# Fitting a nanobody to an actinomycete carrier domain

A phenylalanine sits right beside an aspartate on a short helix, a greasy ring in a neighbourhood full of acidic side chains. It belongs to our target, a carrier domain-containing protein from Actinomycetes, and the binder is a 120-residue nanobody.

The target: MTDTEDLTYRDIADTFNRHFPDFAAEVDESTSFDDLDLDSLVLVELSVVLLKQYGVRLAEDDMVDARDFRTLAALVNERRRSRPTRAAG

The starting nanobody: QVQLVESGGGLVQAGGSLRLSCAASGSIFGIPRMGWYRQAPGKQREVVATSTRRGIANYADSVKGRFTISRDNDKNTVDLQMNNLKPEDTADYYCRAILLLGLGSSEDYWGQGTQVTVSS

Backbone model:
Amino acid sequence: MTDTEDLTYRDIADTFNRHFPDFAAEVDESTSFDDLDLDSLVLVELSVVLLKQYGVRLAEDDMVDARDFRTLAALVNERRRSRPTRAAG
Amino acid sequence: QVQLVESGGGLVQAGGSLRLSCAASGSIFGIPRMGWYRQAPGKQREVVATSTRRGIANYADSVKGRFTISRDNDKNTVDLQMNNLKPEDTADYYCRAILLLGLGSSEDYWGQGTQVTVSS
């Protein structure tokens, strides 16, 4: 219906690889953030990219607890559907 | 401090092979992310191959199938096996190590470089 479908792990991974070319890696659905040496700094930076691109605010704990791109994509999808209504402005 | 020293560069004919090695010395705590980058004259430095601490490799499209990155934890080295070399592979090759320190900090170390020249 919209021009966007639910995001997949590949969508999130492609976004990551584009914005962090020095940390880019070939991933599959089961690849964890720990497998890629992604520490909290990189995860926080990724959360900022996701906020700008998809409008979803994710705390450091959200990123760490997701553990992989598949779970992160699901969390972003859930939050996009459930985002709080902005104040009139 | 960590020092990175590259070796193995030189002149080679197209189709040939070279093995680059990067030895890390100094106070290395843990296993850093490591990689190889290259810079041809007048061009920006580009990634060639990277290896995560657990050994997950990534390669530039231009070198896939020809280059292989590997690590030797006993010697604190990272090597780049370069096969089927082409003139466009001619560049200075640099080893890089990124040591993630936590709390938003990292240390980024570069070697001095080793020249690879591929003649046609």

Every structure here is computed, and every binding outcome is inferred from those structures without any measurement. Residues are numbered sequentially along each chain, not by an antibody scheme. In each round, a script changes the current lead, the best design so far, mostly in its binding loops: CDR1, CDR2 and CDR3.

## Round 1: T52N, I56V, L100Y

T52N and I56V alter CDR2, while L100Y adds a ring to CDR3. The starting nanobody has no reliable placement on the target, so the old residues have no known partners.

The trio is predicted to diminish binding and is dropped. The variant cannot be placed reliably either, leaving no contacts to explain why.

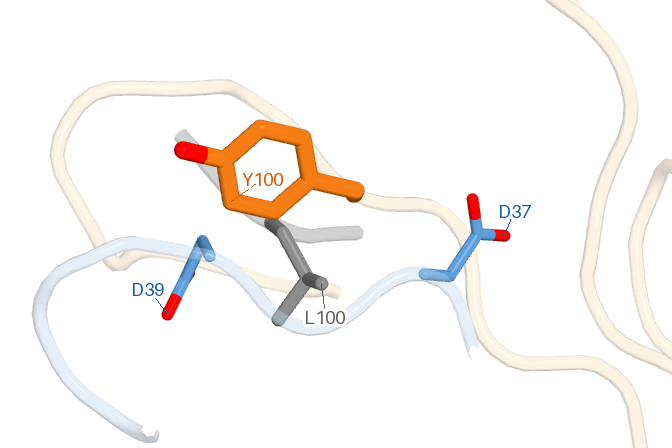
L100Y near target D37 and D39, with the old side chain in gray, the new one in orange and target residues in blue. In every panel, a dashed line is a polar contact in that particular model; a bond that most other predictions lack is treated as absent in the text.

## Round 2: R54K

Still on the starting design, with its contacts unknown, R54K trades one positive CDR2 side chain for another.

This is predicted to boost binding, and the variant becomes the current lead. A credible complex appears, with K54 forming salt bridges to target D34 and D35 and resting against D35. A positive charge suits these neighbouring acids, but arginine carries one too, so the contacts do not explain lysine's advantage.

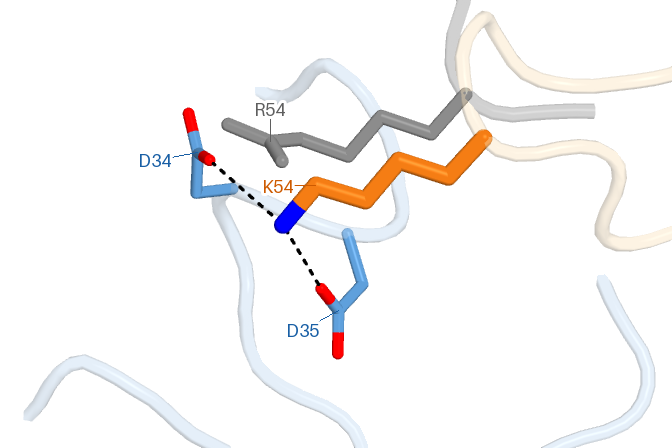
R54K beside target D34 and D35.

## Round 3: R33Q, L100I, G104W

In CDR1, R33 hydrogen-bonds to the backbone of target D22 and L36, lies against F23 and pairs with D37. In CDR3, L100 leans on target D37, and G104 grazes D39, S40 and L41. They become glutamine, isoleucine and tryptophan.

The combination is predicted to diminish binding sharply and is discarded. No trustworthy complex remains. Losing the well-connected arginine is a plausible cause, though the other changes may contribute.

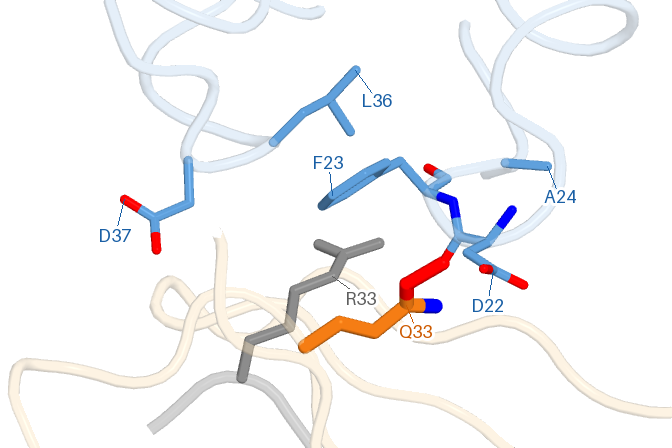
R33Q with target D22, F23, A24, L36 and D37.

## Round 4: I56G, L100P, G104F

I56G strips away a side chain that rests on target D35 and L36. L100P puts proline at the contact with D37, and G104F adds a ring where glycine skims D39 to L41.

Together they are predicted to diminish binding greatly, so the lead stands. The placement turns uncertain, perhaps because CDR2 loses packing while proline constrains CDR3.

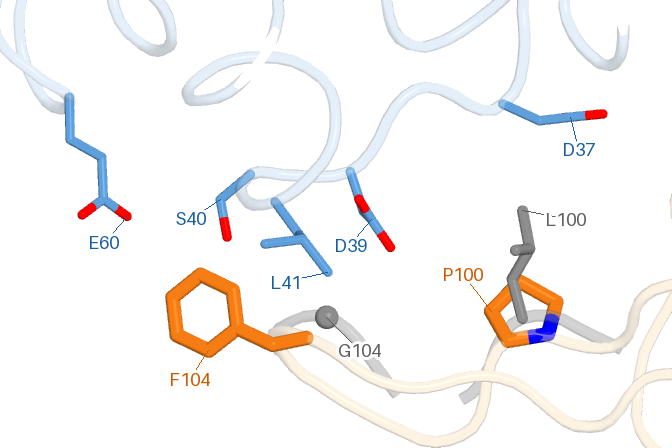
G104F and L100P, laid onto the earlier pose, near target D37, D39, S40 and L41.

## Round 5: T52Q

The binder's T52 hydrogen-bonds to the backbone of target D35 and sits against L36. T52Q keeps it polar but lengthens it.

On its own, this change is predicted to diminish binding severely, and T52 stays. The nanobody no longer docks convincingly. Threonine probably holds its hydroxyl at a distance from the target backbone that the long, flexible glutamine struggles to match.

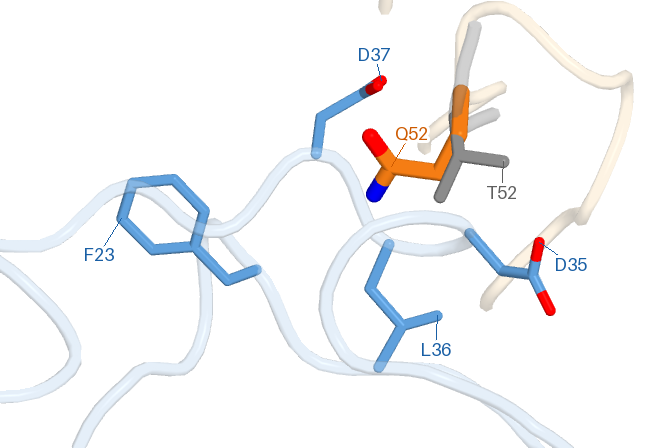
T52Q among target F23, D35, L36 and D37.

## Round 6: L99R, L100Y, L101R

Three consecutive CDR3 leucines become arginine, tyrosine and arginine. Only L100 has a steady partner, target D37.

The set is predicted to boost binding and joins the current lead. Y100 lies against target F20, F23, L41, V42 and E45, and hydrogen-bonds to E45. R99 just brushes F23 and R101 brushes L41, while the binder's R33 loses its bond to D22.

A ring meeting a hydrophobic patch is an appealing explanation, and extra positive charge may suit this acidic target. Neither effect is isolated, and L100Y also appears in the variant dropped in round 1.

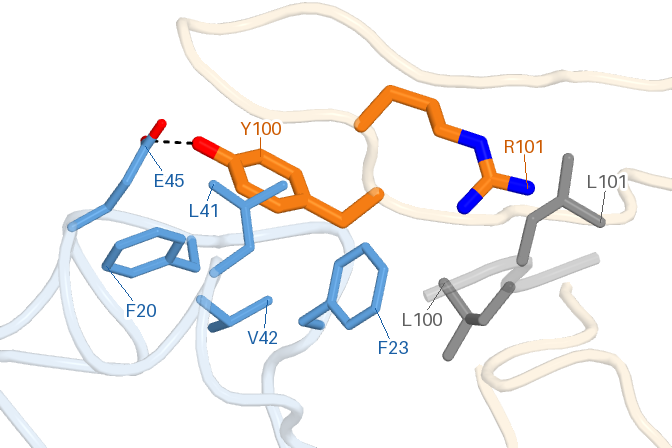
L100Y and L101R, with the old binder laid onto the new pose, facing target F20, F23, L41, V42 and E45.

## Round 7: F29S, S105P, S106T

F29S removes a ring from CDR1, while S105P and S106T alter the far end of CDR3. None of the old residues touches the target steadily.

These changes are predicted to boost binding substantially, and all are kept. The new residues make no steady contacts either, but the interface shifts. The binder's Y59 meets target E26, the G102 backbone bonds to D39, and L103 reaches F20, while Y100 lets go of V42 and E45. The benefit is presumably indirect, perhaps through loop shape.

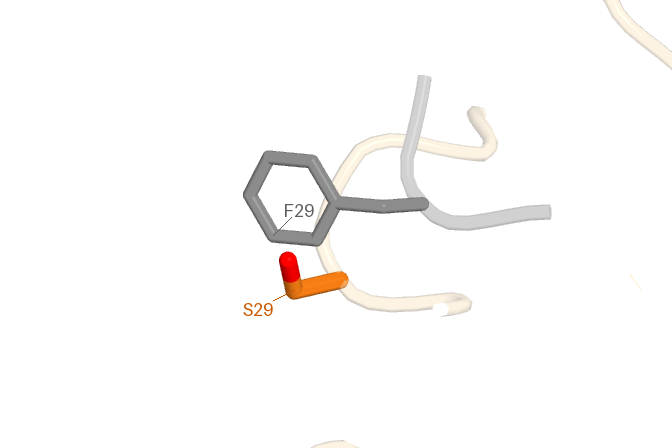
F29S, with no target residue close enough to draw.

## Round 8: K54E, Y100F, L103F

K54E reverses the charge paired with target D34 and D35. Y100F removes the hydroxyl from a ring resting on F23, and L103F enlarges a residue nestled against F20, F23, V42 and E45.

The variant is predicted to diminish binding heavily and is set aside. None of the new residues holds a steady contact, and the binder's Y37 and R96 now engage target D22, suggesting a shifted pose. Repulsion between E54 and the aspartates is one likely contributor.

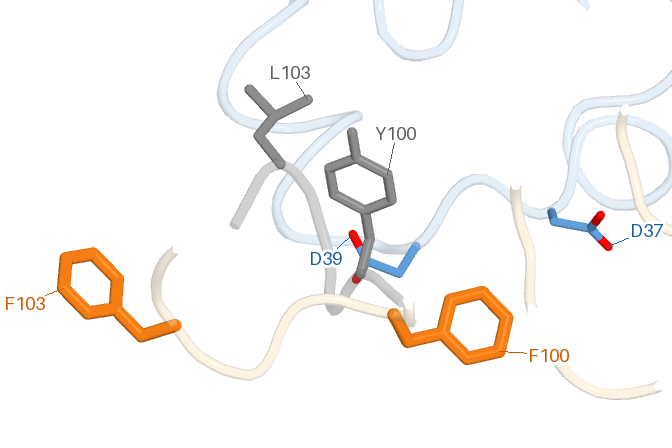
L103F and Y100F, with the old binder laid onto the new pose, near target D37 and D39.

## Round 9: K54A, Y100P, R101L

K54A removes the side chain bridging target D34 and D35. Y100P takes away the ring on F23, and R101L neutralizes a residue lying against L41.

A steep cost follows: the trio is predicted to diminish binding and is not kept. A54 has no steady partner, P100 sits on target D39, and L101 only skims D39 and L41. The binder's L103 also leaves F20. Weakening the charged and hydrophobic anchors together probably lets the nanobody slip.

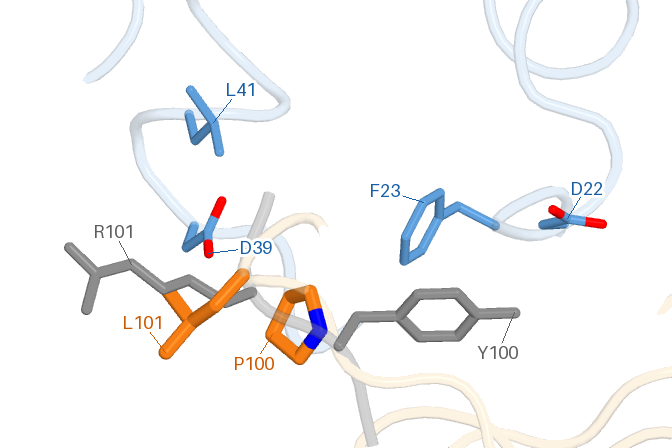
Y100P and R101L near target D22, F23, D39 and L41.

## Round 10: K54Q, I56E, G102D

K54Q neutralizes the partner of target D34 and D35. I56E and G102D put acids where the binder rests on D35 and L36 and where its backbone bonds to D39.

This is predicted to diminish binding drastically, leaving the lead unchanged. No dependable complex emerges. Each change makes the binder more negative beside a target aspartate, so repulsion is a reasonable inference.

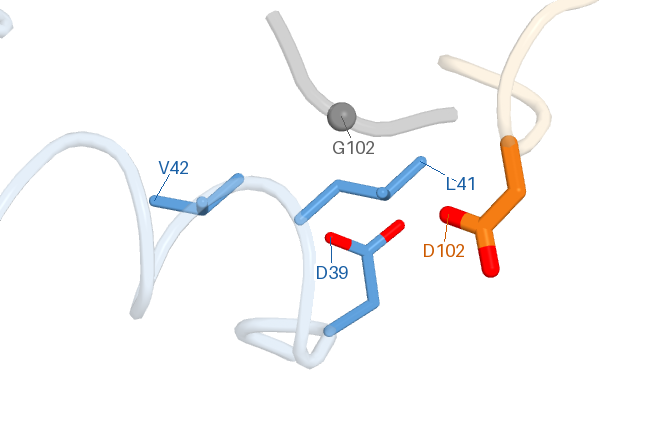
G102D, laid onto the earlier pose, beside target D39, L41 and V42.

## Round 11: I31L, Y59F, G104F

Y59F removes the hydroxyl from a CDR2 ring that leans on target E26. I31L and G104F change residues currently without steady contacts.

The three are predicted to boost binding and give a new current lead. F59 keeps the contact with E26, while L31 and F104 find no steady partner. Elsewhere, the binder's T52 bonds to the backbone of target D35, and R53 gains a backbone bond and a salt bridge with D34, although P32 leaves D37.

CDR2 seems better seated, but no single change can claim that. G104F's presence here also suggests it was not the whole problem in round 4.

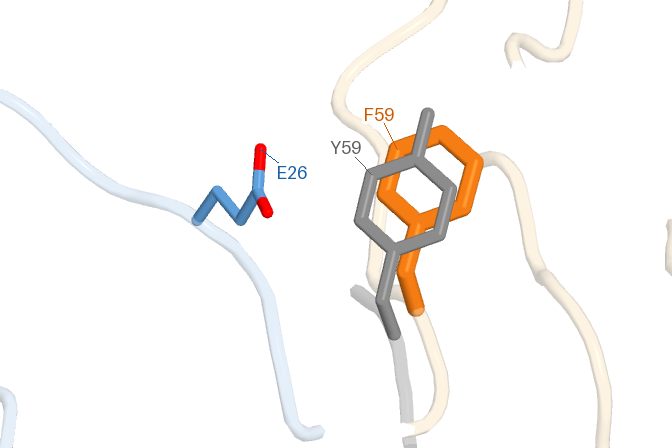
Y59F against target E26.

## Round 12: R53T, K54R, A57Y

The binder's R53 pairs with target D34 and D37, K54 pairs with D34 and D35, and A57 makes a backbone-to-backbone bond with E26. They become threonine, arginine and tyrosine.

Binding is predicted to stay about level, and the lead is retained. T53 hydrogen-bonds to target D37, R54 bridges to D35, and Y57 preserves the backbone bond. The binder's R33 picks up a salt bridge with D37 but loses its bond to F23. The new contacts may roughly offset those lost.

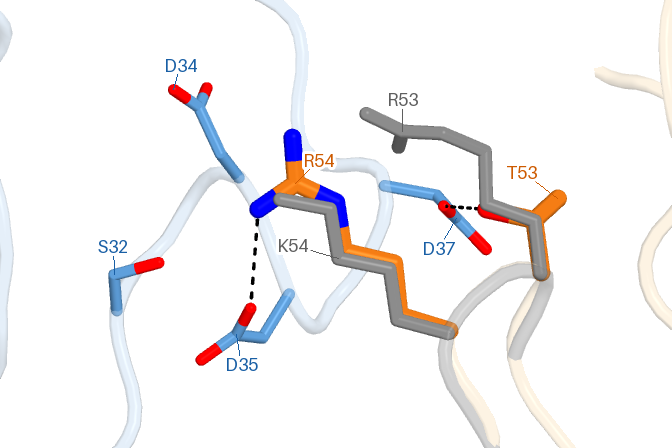
K54R and R53T near target D34, D35 and D37.

## Round 13: Y100F, R101H, G102L

Y100 rests on target F23, R101 grazes D39 and L41, and the G102 backbone bonds to D39. This stretch of CDR3 becomes phenylalanine, histidine and leucine.

The result is predicted to diminish binding markedly and is rejected. Its placement is unreliable. Glycine allows backbone shapes that other residues resist, so G102L may distort the loop, though the lost charge or hydroxyl could also matter.

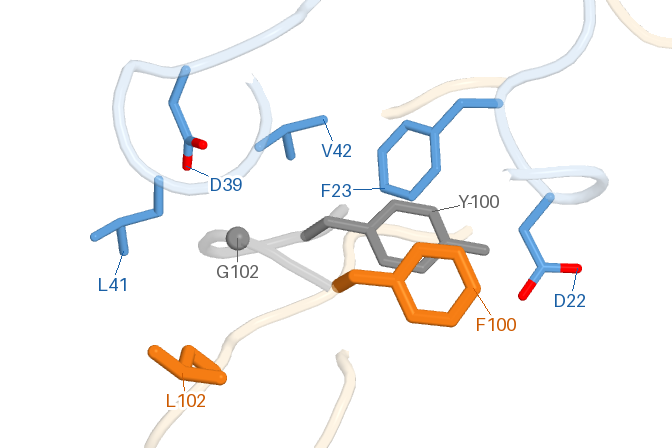
Y100F and G102L, laid onto the earlier pose, near target D22, F23, D39, L41 and V42.

## Round 14: N58D, F59L, G102P

N58D adds a charge against target A24 and A25, and F59L shrinks the residue on E26. G102P puts proline at the backbone bond to D39.

These are predicted to diminish binding by a wide margin, and none is kept. The complex is no longer well defined. Proline has no backbone NH to donate, and the new acid may be unwelcome near target E26.

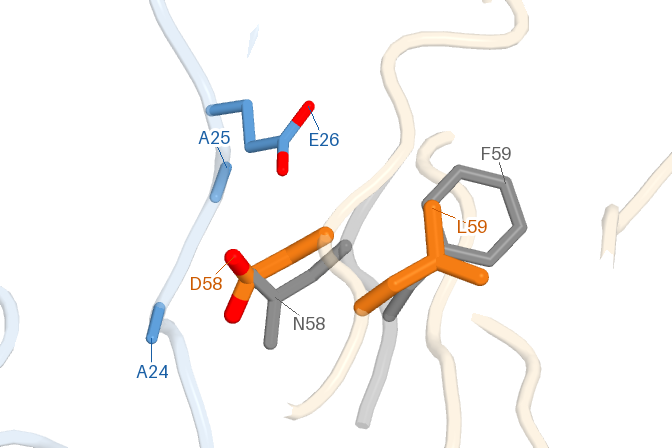
N58D and F59L along target A24, A25 and E26.

## Round 15: R33Q, T52S, Y100Q

R33 now bonds to the backbone of target D22, F23, A24 and L36 and, like Y100, lies against F23. Both become glutamine. T52S trims the residue that bonds to D35 and rests on L36.

The package is predicted to diminish binding strongly, so the lead holds. Q33 merely brushes target D22 and F23. S52 keeps its hydrogen bond but leaves L36, Q100 still touches F23, and the binder's R53 releases D34. Glutamine apparently cannot replace arginine's fan of hydrogen-bond donors, which may account for part of the loss.

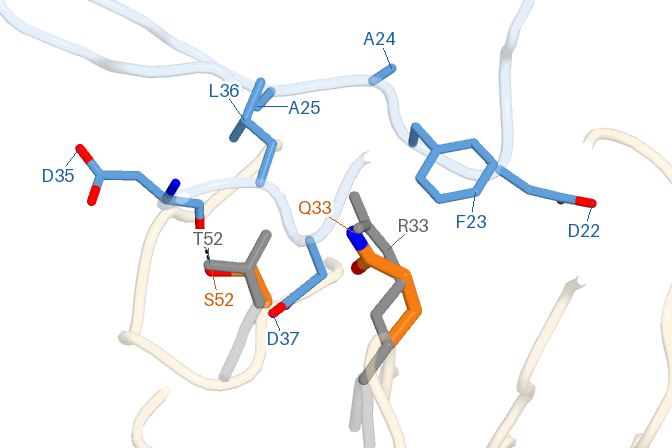
R33Q and T52S among target D22, F23, A24, D35 and L36.

## Round 16: K54R, A57K, G102S

K54R alters the partner of target D34 and D35. A57K and G102S enlarge residues whose backbones bond to E26 and D39.

The variant is predicted to diminish binding considerably and goes no further. Yet all those contacts survive, and S102 adds one with target L41. The binder's R53, however, loses its hold on D34 and its backbone bond to D37. A subtle shift may be responsible, but the contacts hardly explain so large a drop.

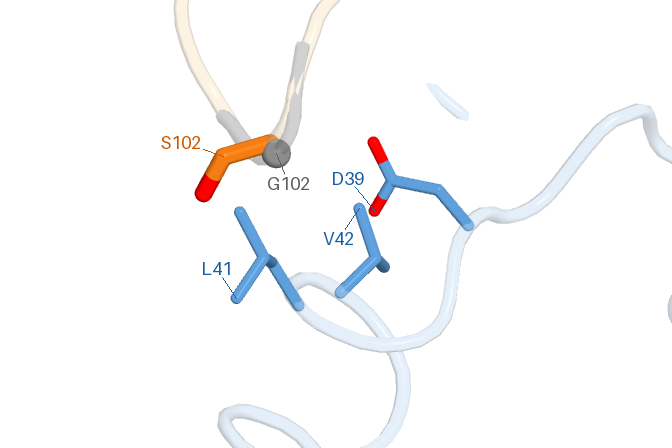
G102S beside target D39, L41 and V42.

## Round 17: R33I, T52H, Y100L

R33I removes the group bonding to the backbone of target D22 to A24 and L36. T52H puts a ring at the contact with D35 and L36, and Y100L replaces the ring on F23.

This is predicted to diminish binding, and the changes are left behind. I33 keeps only the packing on target F23, L100 touches D22 and F23, and the binder's R53 again releases D34. H52 packs against F23 and L36 and bonds to their backbones, possibly replacing some of the arginine's work.

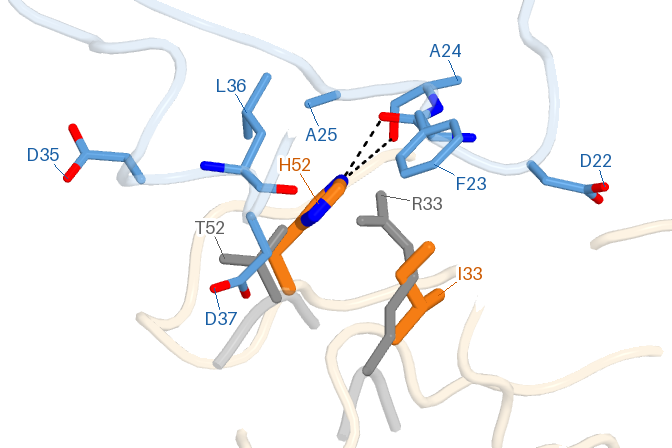
T52H and R33I among target D22, F23, A24, D35 and L36.

## Round 18: R33F, T50D, G102A

R33F swaps the backbone-binding arginine for a ring. T50D adds an acid where the binder grazes target A24, and G102A adds a methyl group at the bond to D39.

The set is predicted to diminish binding sharply and is discarded. No convincing complex forms. Phenylalanine's ring cannot supply arginine's hydrogen bonds, though any of the changes could contribute.

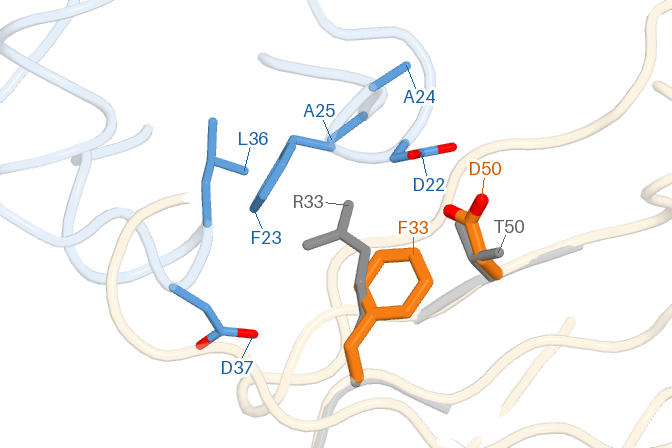
R33F and T50D, laid onto the earlier pose, near target D22, F23, A24, L36 and D37.

## What this target wants

The best design is the round 11 lead, which also carries the changes from rounds 2, 6 and 7. Its modelled interface is confident, and it is predicted to bind far better than the start.

Its sequence: QVQLVESGGGLVQAGGSLRLSCAASGSISGLPRMGWYRQAPGKQREVVATSTRKGIANFADSVKGRFTISRDNDKNTVDLQMNNLKPEDTADYYCRAIRYRGLFPTEDYWGQGTQVTVSS

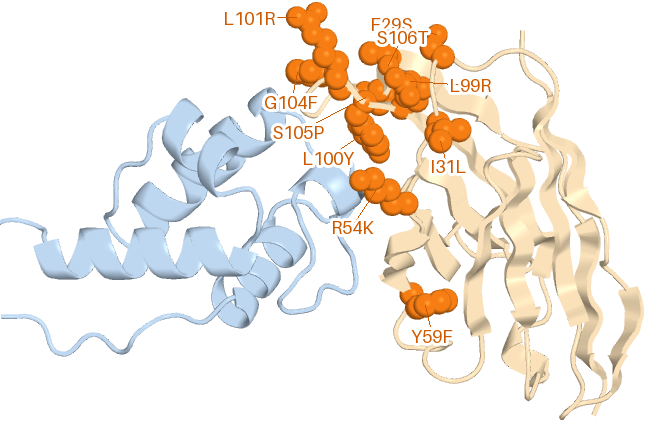
The final complex, with the target in pale blue, the binder in pale orange and side chains that differ from the start as orange spheres.

The predictions favor positive side chains facing the target's aspartates. The binder's K54 meets D34 and D35, and R53 meets D34 and D37, although a variant carrying T53 and R54 holds level. They also favor hydrogen bonds to the target's backbone, from the long R33 at D22 to A24 and L36, and from the compact T52 at D35.

Packing completes the modelled interface. The binder's hydrophobic I56 covers target D35 and L36, while the A57 backbone, N58 and the F59 ring follow A24 to E26. In CDR3, the aromatic Y100 and aliphatic L103 share target F23, with L103 extending to F20, V42 and E45. Between them, the flexible G102 bonds to D39.

The predictions argue against glutamine at binder position 52, new acids facing the target, losing the charge at 54, and replacing R33 or G102. Only the first of these is tested alone, so the others rest on recurring patterns. Residues without direct contacts deserve attention too, since changing only such positions brings a large predicted gain.